# Fitting a Helical Minibinder to a YbaB/EbfC Protein

A binding site spread along helices poses a problem of both shape and charge: the binder must cover a long strip of nonpolar side chains while accommodating the acidic and basic groups beside it. The target here, a YbaB/EbfC family DNA-binding protein from Microbacterium, presented such a surface to a 67-residue minibinder made of two helices joined by a loop. All structures and changes in binding described here were predicted by computation, not measured.

Target sequence: MSMESAADILMAIGAQLQRAQEVSVVAERLSDELARLRGVGETDEGEVSVTVDHNGLILDVALNDDALAQGGPHAAALVMQAMHRAIEDVQRKGQPLRDAILQPHLTPPLRTDLGDKLDELYDRIDRIDRRTQDDSQEER

Starting binder sequence: PSEEEFLQMMLKKIKKILNIPKKLVKIAKEVTKFDGEKRKKADEYEKDVNELNKKHEDLVRRVKKLA

The predicted pose of the binder on its target:
């Protein structure tokens, strides 16, 4: 009875390990693709161009002569506009990758199956404890 | 043919499997750190994985007491 059930549990755990490894490979691939994304934001006339990485860290800022033609406050406003657009661009490009990483079939399924296996082990240990306690009481 | 040895083998395999959800937690938190709505989902997943880790650690302790 319990020996055949134990062999079945071991086989199920092995299958879960293989499935979990496949999920991990896919998630790492999507994470690497996300990390290579860049966002670019430009002002309407191309006066300022900003490039950001997937976290929004600024990698480059380029200004032409027109960006500087109307003084510092105007140039600062153009830079801010280009920065906001760059962040929006990388967030938009990254949305499908983040959604894929967080899909239920990639993230949550391991917890349900593994929780069930751990609960089966609790039941098995509880049966061993009852037998040990019963044997000690019956010796008297 | 010890039941303790069998349980130790199963818990060792489960520990290896648990490393993968822990890795997925790291990835999920990294990819959502600037998106508050999606970060909540990553935090919920982390909580579930931590609960599994606690169950596994408790089972390891109980199996050691059987020896």
């Amino acid at each position: 009875m319990s020996m055949e059930s134990a062999a079945d549990i071991l086989m199920a755990i092995g299958a879960q390990l293989q499935r979990a490894q496949e999920v991990s490979v896919v998630a790492e691939r999507l994470s690497d693709e996300l990390a290579r994304l860049r966002g670019v934001g430009e002002t309407d006339e191309g006066e300022v161009s900003v490039t950001v990485d997937h976290n929004g860290l600024i990698l480059d800022v380029a200004l032409n002569d027109d960006a500087l033609a109307q003084g510092g406050p105007h140039a600062a406003a153009l830079v801010m506009q280009a920065m906001h657009r760059a962040i929006e661009d990388v967030q938009r490009k990254g949305q499908p990758l983040r959604d894929a990483i967080l899909q239920p079939h990639l993230t949550p399924p391991l917890r349900t199956d593994l929780g069930d296996k751990l609960d089966e082990l609790y039941d098995r240990i509880d049966r061993i404890d009852r037998r040990t306690q019963d044997d000690s009481q019956e010796e008297r | 043919p010890s039941e303790e040895e069998f349980l130790q083998m199963m818990l060792k395999k489960i520990k290896k499997i648990l490393n993968i959800p822990k890795k997925l937690v790291k990835i999920a938190k990294e990819v959502t750190k600037f998106d508050g709505e999606k970060r909540k989902k990553a935090d919920e997943y982390e909580k579930d994985v931590n609960e599994l880790n606690k169950k596994h650690e408790d089972l390891v302790r109980r199996v050691k007491k059987l020896a």

Each round compared an edited binder with the template, the best design up to that point. Residues belong to the binder unless identified as the target's.

## The first helix and its partner

Round 1 made the edit I17R in the middle of helix 1, and predicted binding was weaker. The isoleucine had rested against target I13, L17 and L114, whereas the arginine variant could not be placed reliably. A charged group probably suited this hydrocarbon patch poorly.

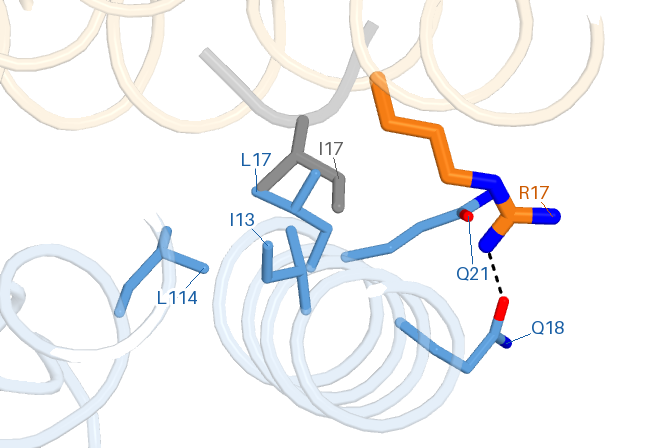
I17R near target I13, L17 and L114, with the old side chain in gray, the new one in orange and target residues in blue. Dashes in these pictures mark polar contacts in a single prediction; only those that persist from model to model count as bonds in the text.

Round 2 combined I17T + R62N, one edit on each helix, and ranked lower. R62 had lain against target Y122 and I125 and formed salt bridges with target D126 and D129. No dependable complex emerged. Neutral asparagine cannot form those bridges, and threonine brings a hydroxyl to a nonpolar patch, so either edit could have been responsible.

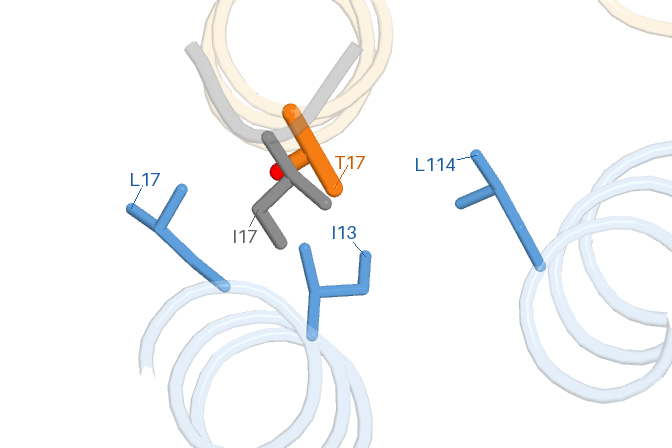
I17T beside target I13, L17 and L114.

In round 3, F6M, early in helix 1, was computed to be favorable. Phenylalanine had touched target A6 and L10, while methionine met target M1 and A6. Nearby, E3 gained a hydrogen bond to the backbone of target M1, M10 reached that same residue, and K13 met target I13. A flexible side chain may have let this end settle more closely. F6M was carried forward.

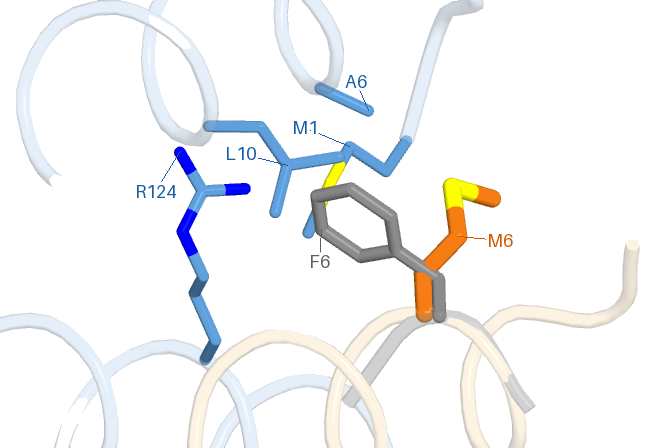
F6M with target M1, A6, L10 and R124.

## Charged edges and the nonpolar strip

Round 4 placed K38L near the start of helix 2 and ranked far lower. Lysine had paired its charge with target D99 while lying against target L102. Leucine offers only hydrocarbon, so loss of the salt bridge was a plausible cause, although the variant's position on the target was uncertain.

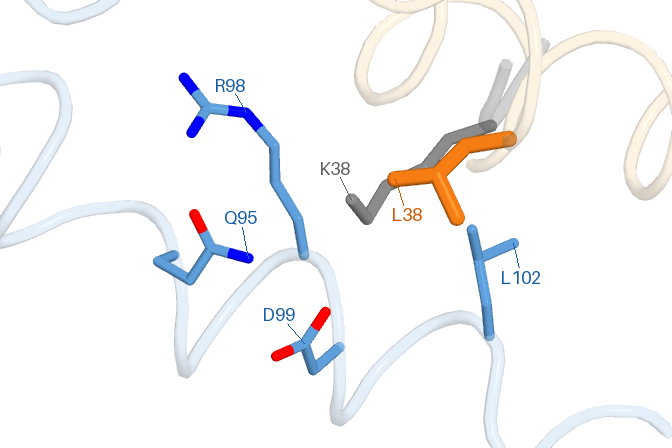
K38L among target Q95, R98, D99 and L102.

The helix 1 edit of round 5, L11F, was expected to reduce affinity greatly. Leucine had fitted against target L121, and with phenylalanine the model gave no trustworthy arrangement. Both side chains are nonpolar, which suggested that size or shape mattered here.

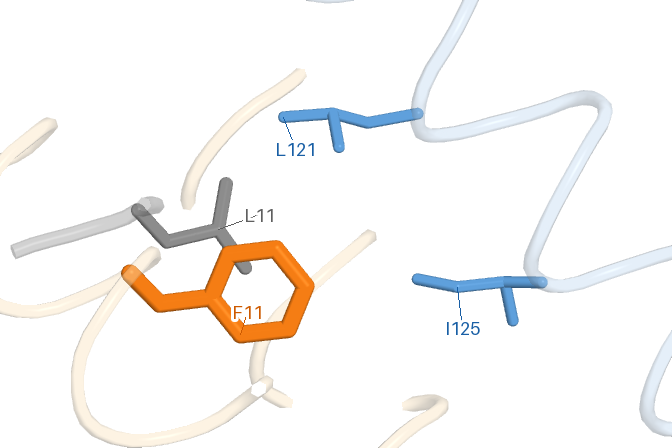
L11F beside target L121 and I125.

Round 6 tested Y45F in helix 2 and left predicted binding about the same. Either ring touched target T107, so the tyrosine hydroxyl appeared dispensable. The contacts of E3, M6 and M10 with target M1 disappeared at no evident cost. The template kept tyrosine.

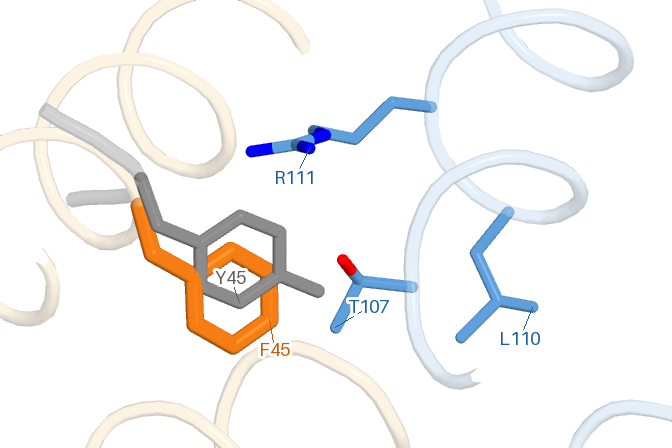
Y45F with target T107, L110 and R111.

With L11K, round 7 underperformed severely in silico. The complex was too uncertain to show what replaced leucine's contact with target L121. Taken together with the phenylalanine result, this suggested that position 11 needed a compact, uncharged aliphatic side chain.

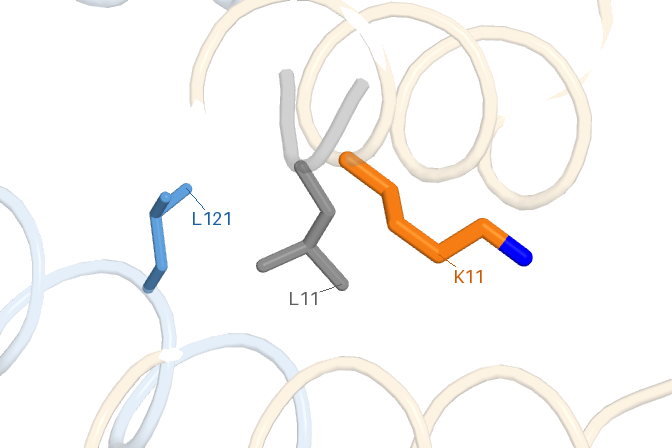
L11K next to target L121.

Round 8 introduced M9H + I27L in helix 1, a pair computed to be unfavorable. Histidine engaged target L10, which methionine had only grazed, and leucine sat against target A27, S31 and I101, where isoleucine had made glancing contact. E3 gained a salt bridge to target R124, but the contacts with target M1 were lost. These changes did not explain the result or single out either edit: closer packing alone was no guarantee of a higher rank.

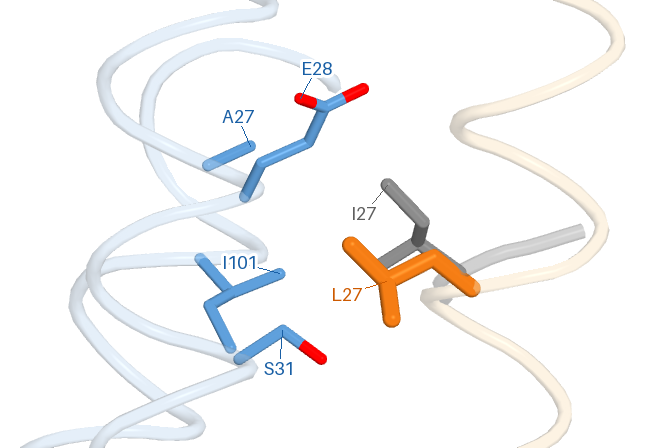
I27L among target A27, E28, S31 and I101.

Round 9, M6F + I17M, gave weaker predicted binding. The restored phenylalanine only brushed target L10. Methionine at position 17 kept contact with target L17 but lost target I13 and L114, and L11 slipped off target L121. Reversing round 3 probably contributed, while the separate effect of I17M remained unknown.

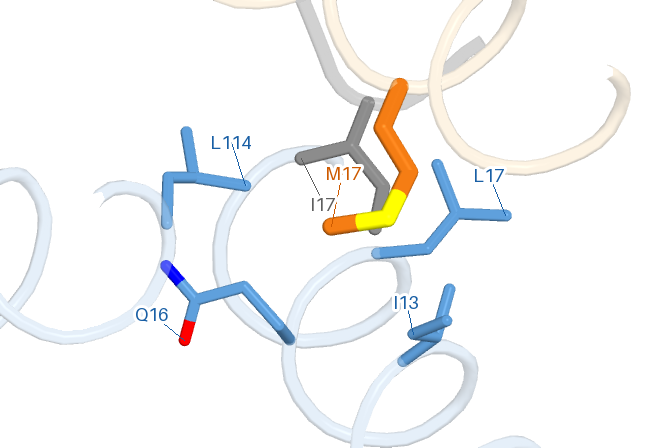
I17M with target I13, Q16, L17 and L114.

## The second helix and the loop

In round 10, D58V in helix 2 ranked lower. Aspartate had both touched target Y122 and formed a hydrogen bond with it, and valine kept only the packing. The missing bond may have accounted for the decline, as may valine's weak preference for helices.

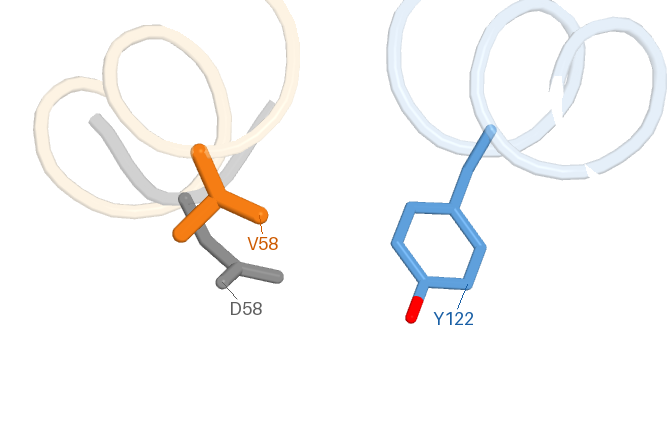
D58V beside target Y122.

Round 11 joined L52G + L66W in helix 2, and predicted binding was much weaker. L52 had nestled among target R111, L114 and L118, and L66 had met target I128. The variant had no reliable placement. Glycine removes a side chain and tends to loosen a helix, while tryptophan demands extra room, but their effects could not be separated.

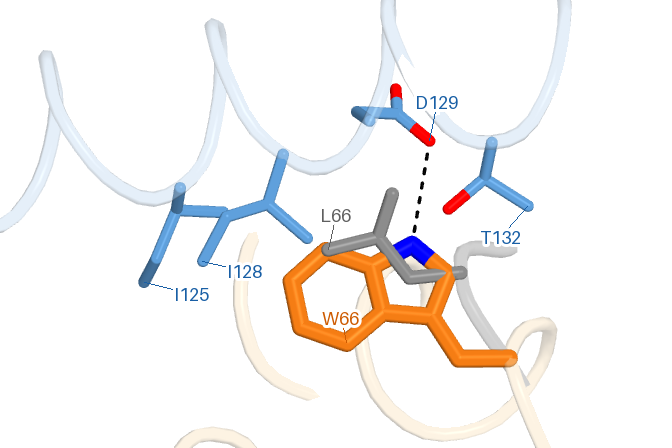
L66W near target I125, I128, D129 and T132.

The loop edit F34H, in round 12, was computed to be neutral. Histidine lay against target N55 just as phenylalanine had, suggesting that this polar neighbor accepted either ring. The edit was not retained.

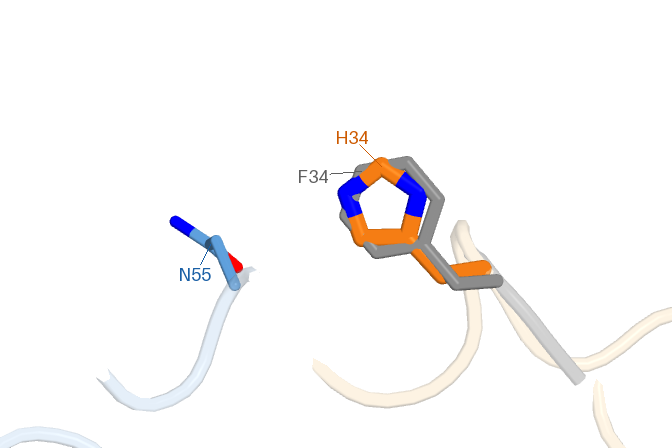
F34H next to target N55.

Round 13 paired I27W + L59A and ranked far below the template. I27 in helix 1 had only skimmed the target, whereas L59 in helix 2 had been seated against target L118, L121 and Y122. The new contacts could not be modelled with confidence. Alanine may have left a cavity, tryptophan may have crowded its surroundings, or both.

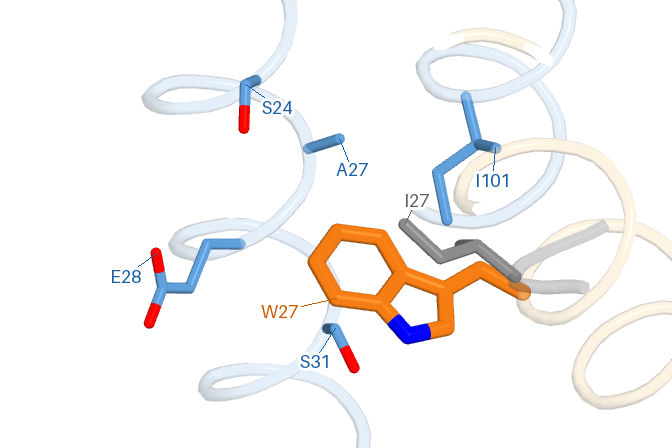
I27W among target S24, A27, E28, S31 and I101.

## The central face and its rim

Round 14 brought L7I + P21K into helix 1 and was expected to enhance affinity greatly. Leucine had leaned on target R124, but isoleucine reached the nonpolar target residues L121 and I125. Position 21 exchanged target L110 for target L114. E3 gained a salt bridge to target R124, and M6 and M9 met target A7 and L10, respectively, as the contacts with target M1 disappeared.

Isoleucine may have found a better nonpolar fit, and replacing proline, which cannot donate a backbone hydrogen bond, may have made the helix more regular. Neither edit was tested alone, and both entered the template alongside F6M.

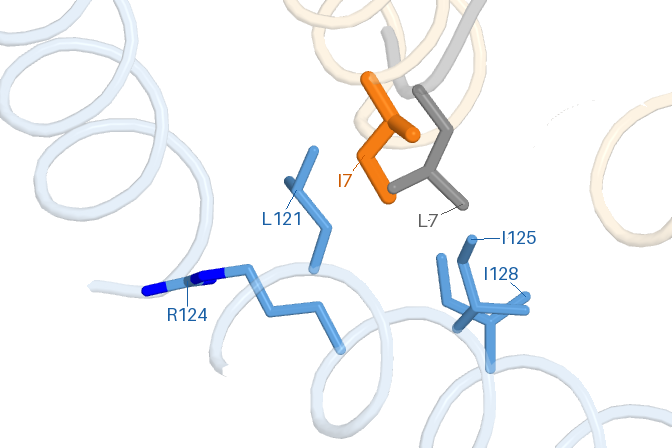
L7I with target L121, R124, I125 and I128.

In round 15, K13L in helix 1 ranked level with the new template. Lysine had touched target L10 and I13, and leucine retained only the latter. The positive charge therefore seemed to contribute little, and the template stayed as it was.

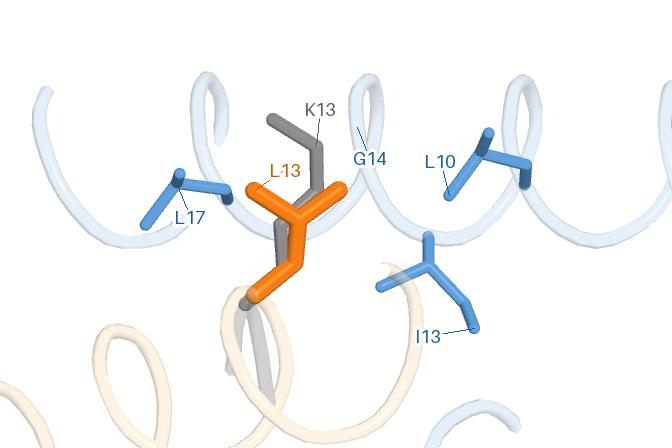
K13L near target L10, I13, G14 and L17.

Round 16 tried K55Y in helix 2, with little change in predicted affinity. Tyrosine gave up lysine's salt bridge to target D119, kept contact with target Y122 and added target L110 and L118. Broader packing may have offset the lost ion pair, although contacts also shifted elsewhere. Lysine was kept.

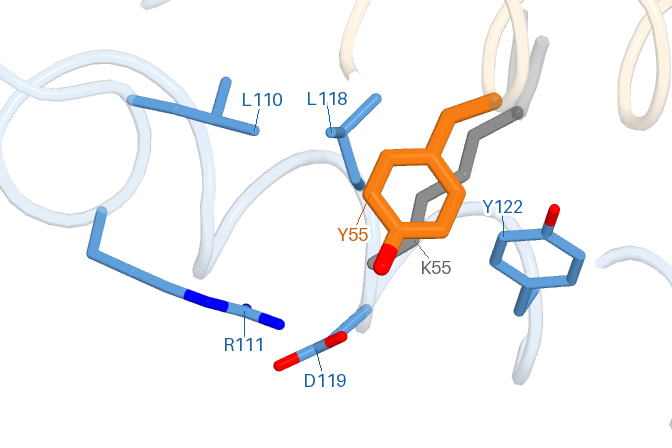
K55Y among target L110, L118, D119 and Y122.

For round 17, L18F in helix 1 performed about as well as the template in silico. Both side chains met target L114, but L52 lost its own contact with that residue. The larger ring perhaps just took over space from a neighbor, and it was not adopted.

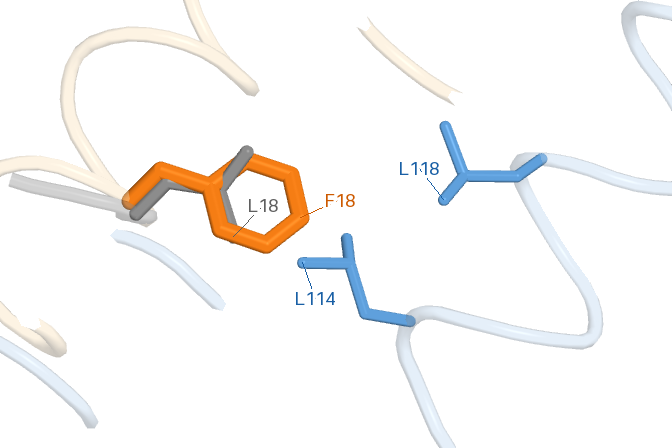
L18F beside target L114 and L118.

Round 18 combined K13E + K21L in helix 1, and the ranking was essentially unchanged. Glutamate only grazed target I13 and L17, while leucine at position 21 touched target L110 instead of target L114. Unless the edits offset each other, lysine itself was not essential at position 21, which was consistent with a benefit from removing proline. Neither edit was carried forward.

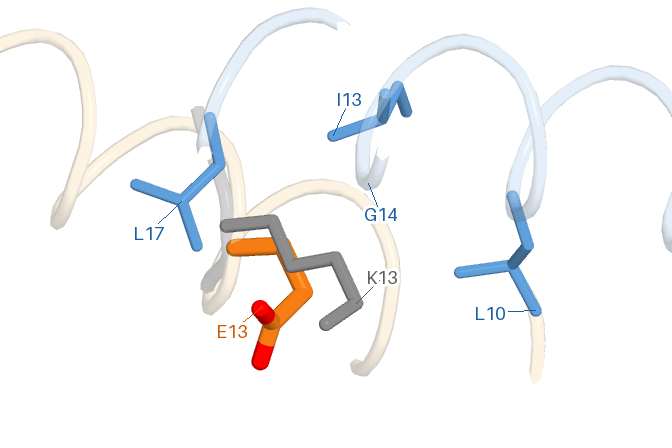
K13E with target L10, I13, G14 and L17.

Round 19 applied K38L to the current template, and predicted binding was weaker. This time the leucine could be placed: it preserved the contact with target L102 but lacked the salt bridge to target D99, and I7 lost touch with target I125. The penalty was smaller than in round 4, yet both results pointed to a role for the charge. The template kept lysine.

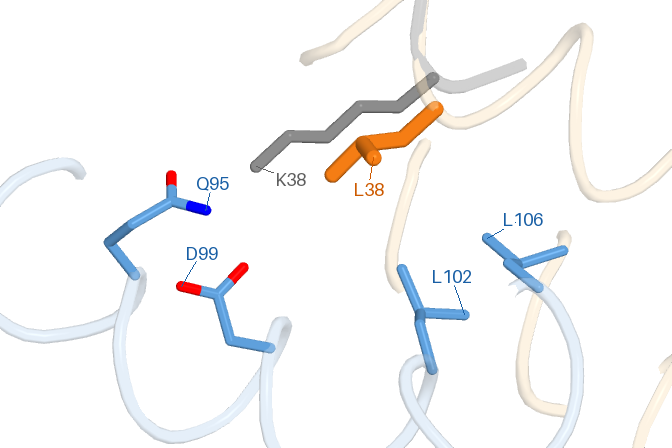
K38L near target Q95, D99, L102 and L106.

## The whole interface

The best design overall was that of round 14, which carried F6M + L7I + P21K. It ranked far higher than the start, and its interface was predicted with confidence.

Final binder sequence: PSEEEMIQMMLKKIKKILNIKKKLVKIAKEVTKFDGEKRKKADEYEKDVNELNKKHEDLVRRVKKLA

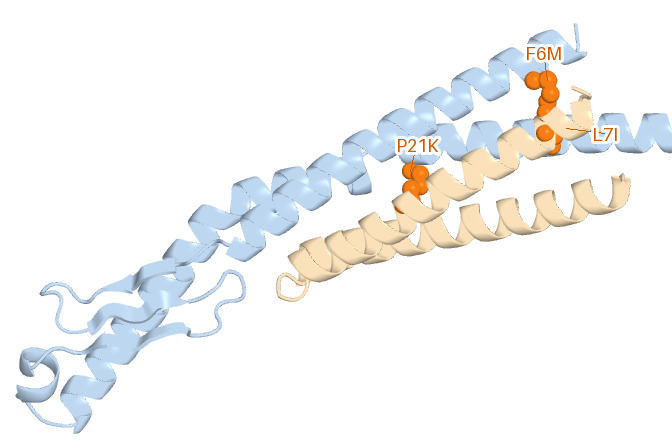
The final complex, with the target in pale blue, the binder in pale orange and the side chains that differ from the start as orange spheres.

The predictions favored an aliphatic face running along both binder helices. On helix 1, I7, M10, L11, I14 and I17 covered the surface around target I13, L17, L114, L118, L121 and I125. On helix 2, L52 and L59 added packing against target L114, L118, L121 and Y122. Flexible methionine was preferred to phenylalanine at position 6, and isoleucine at 7 was favored together with replacement of proline at 21.

Beside that face, the predictions favored matched polar groups, particularly a positive side chain at 38 for target D99 and a hydrogen-bond partner at 58 for target Y122. E3, K23, D48 and R62 also formed modelled salt bridges, though none was tested alone. Positions 13, 18, 34, 45 and 55 tolerated the alternatives tried.

The clearest choices to avoid were an aromatic ring or a positive charge at 11, arginine at 17, and purely nonpolar replacements at 38 or 58. Paired edits also argued, less directly, against other departures from I17 and against shrinking L52 or L59 while adding tryptophan elsewhere. The predictions favored a binder that filled the nonpolar strip with well-fitting side chains and kept its polar partners along the edge.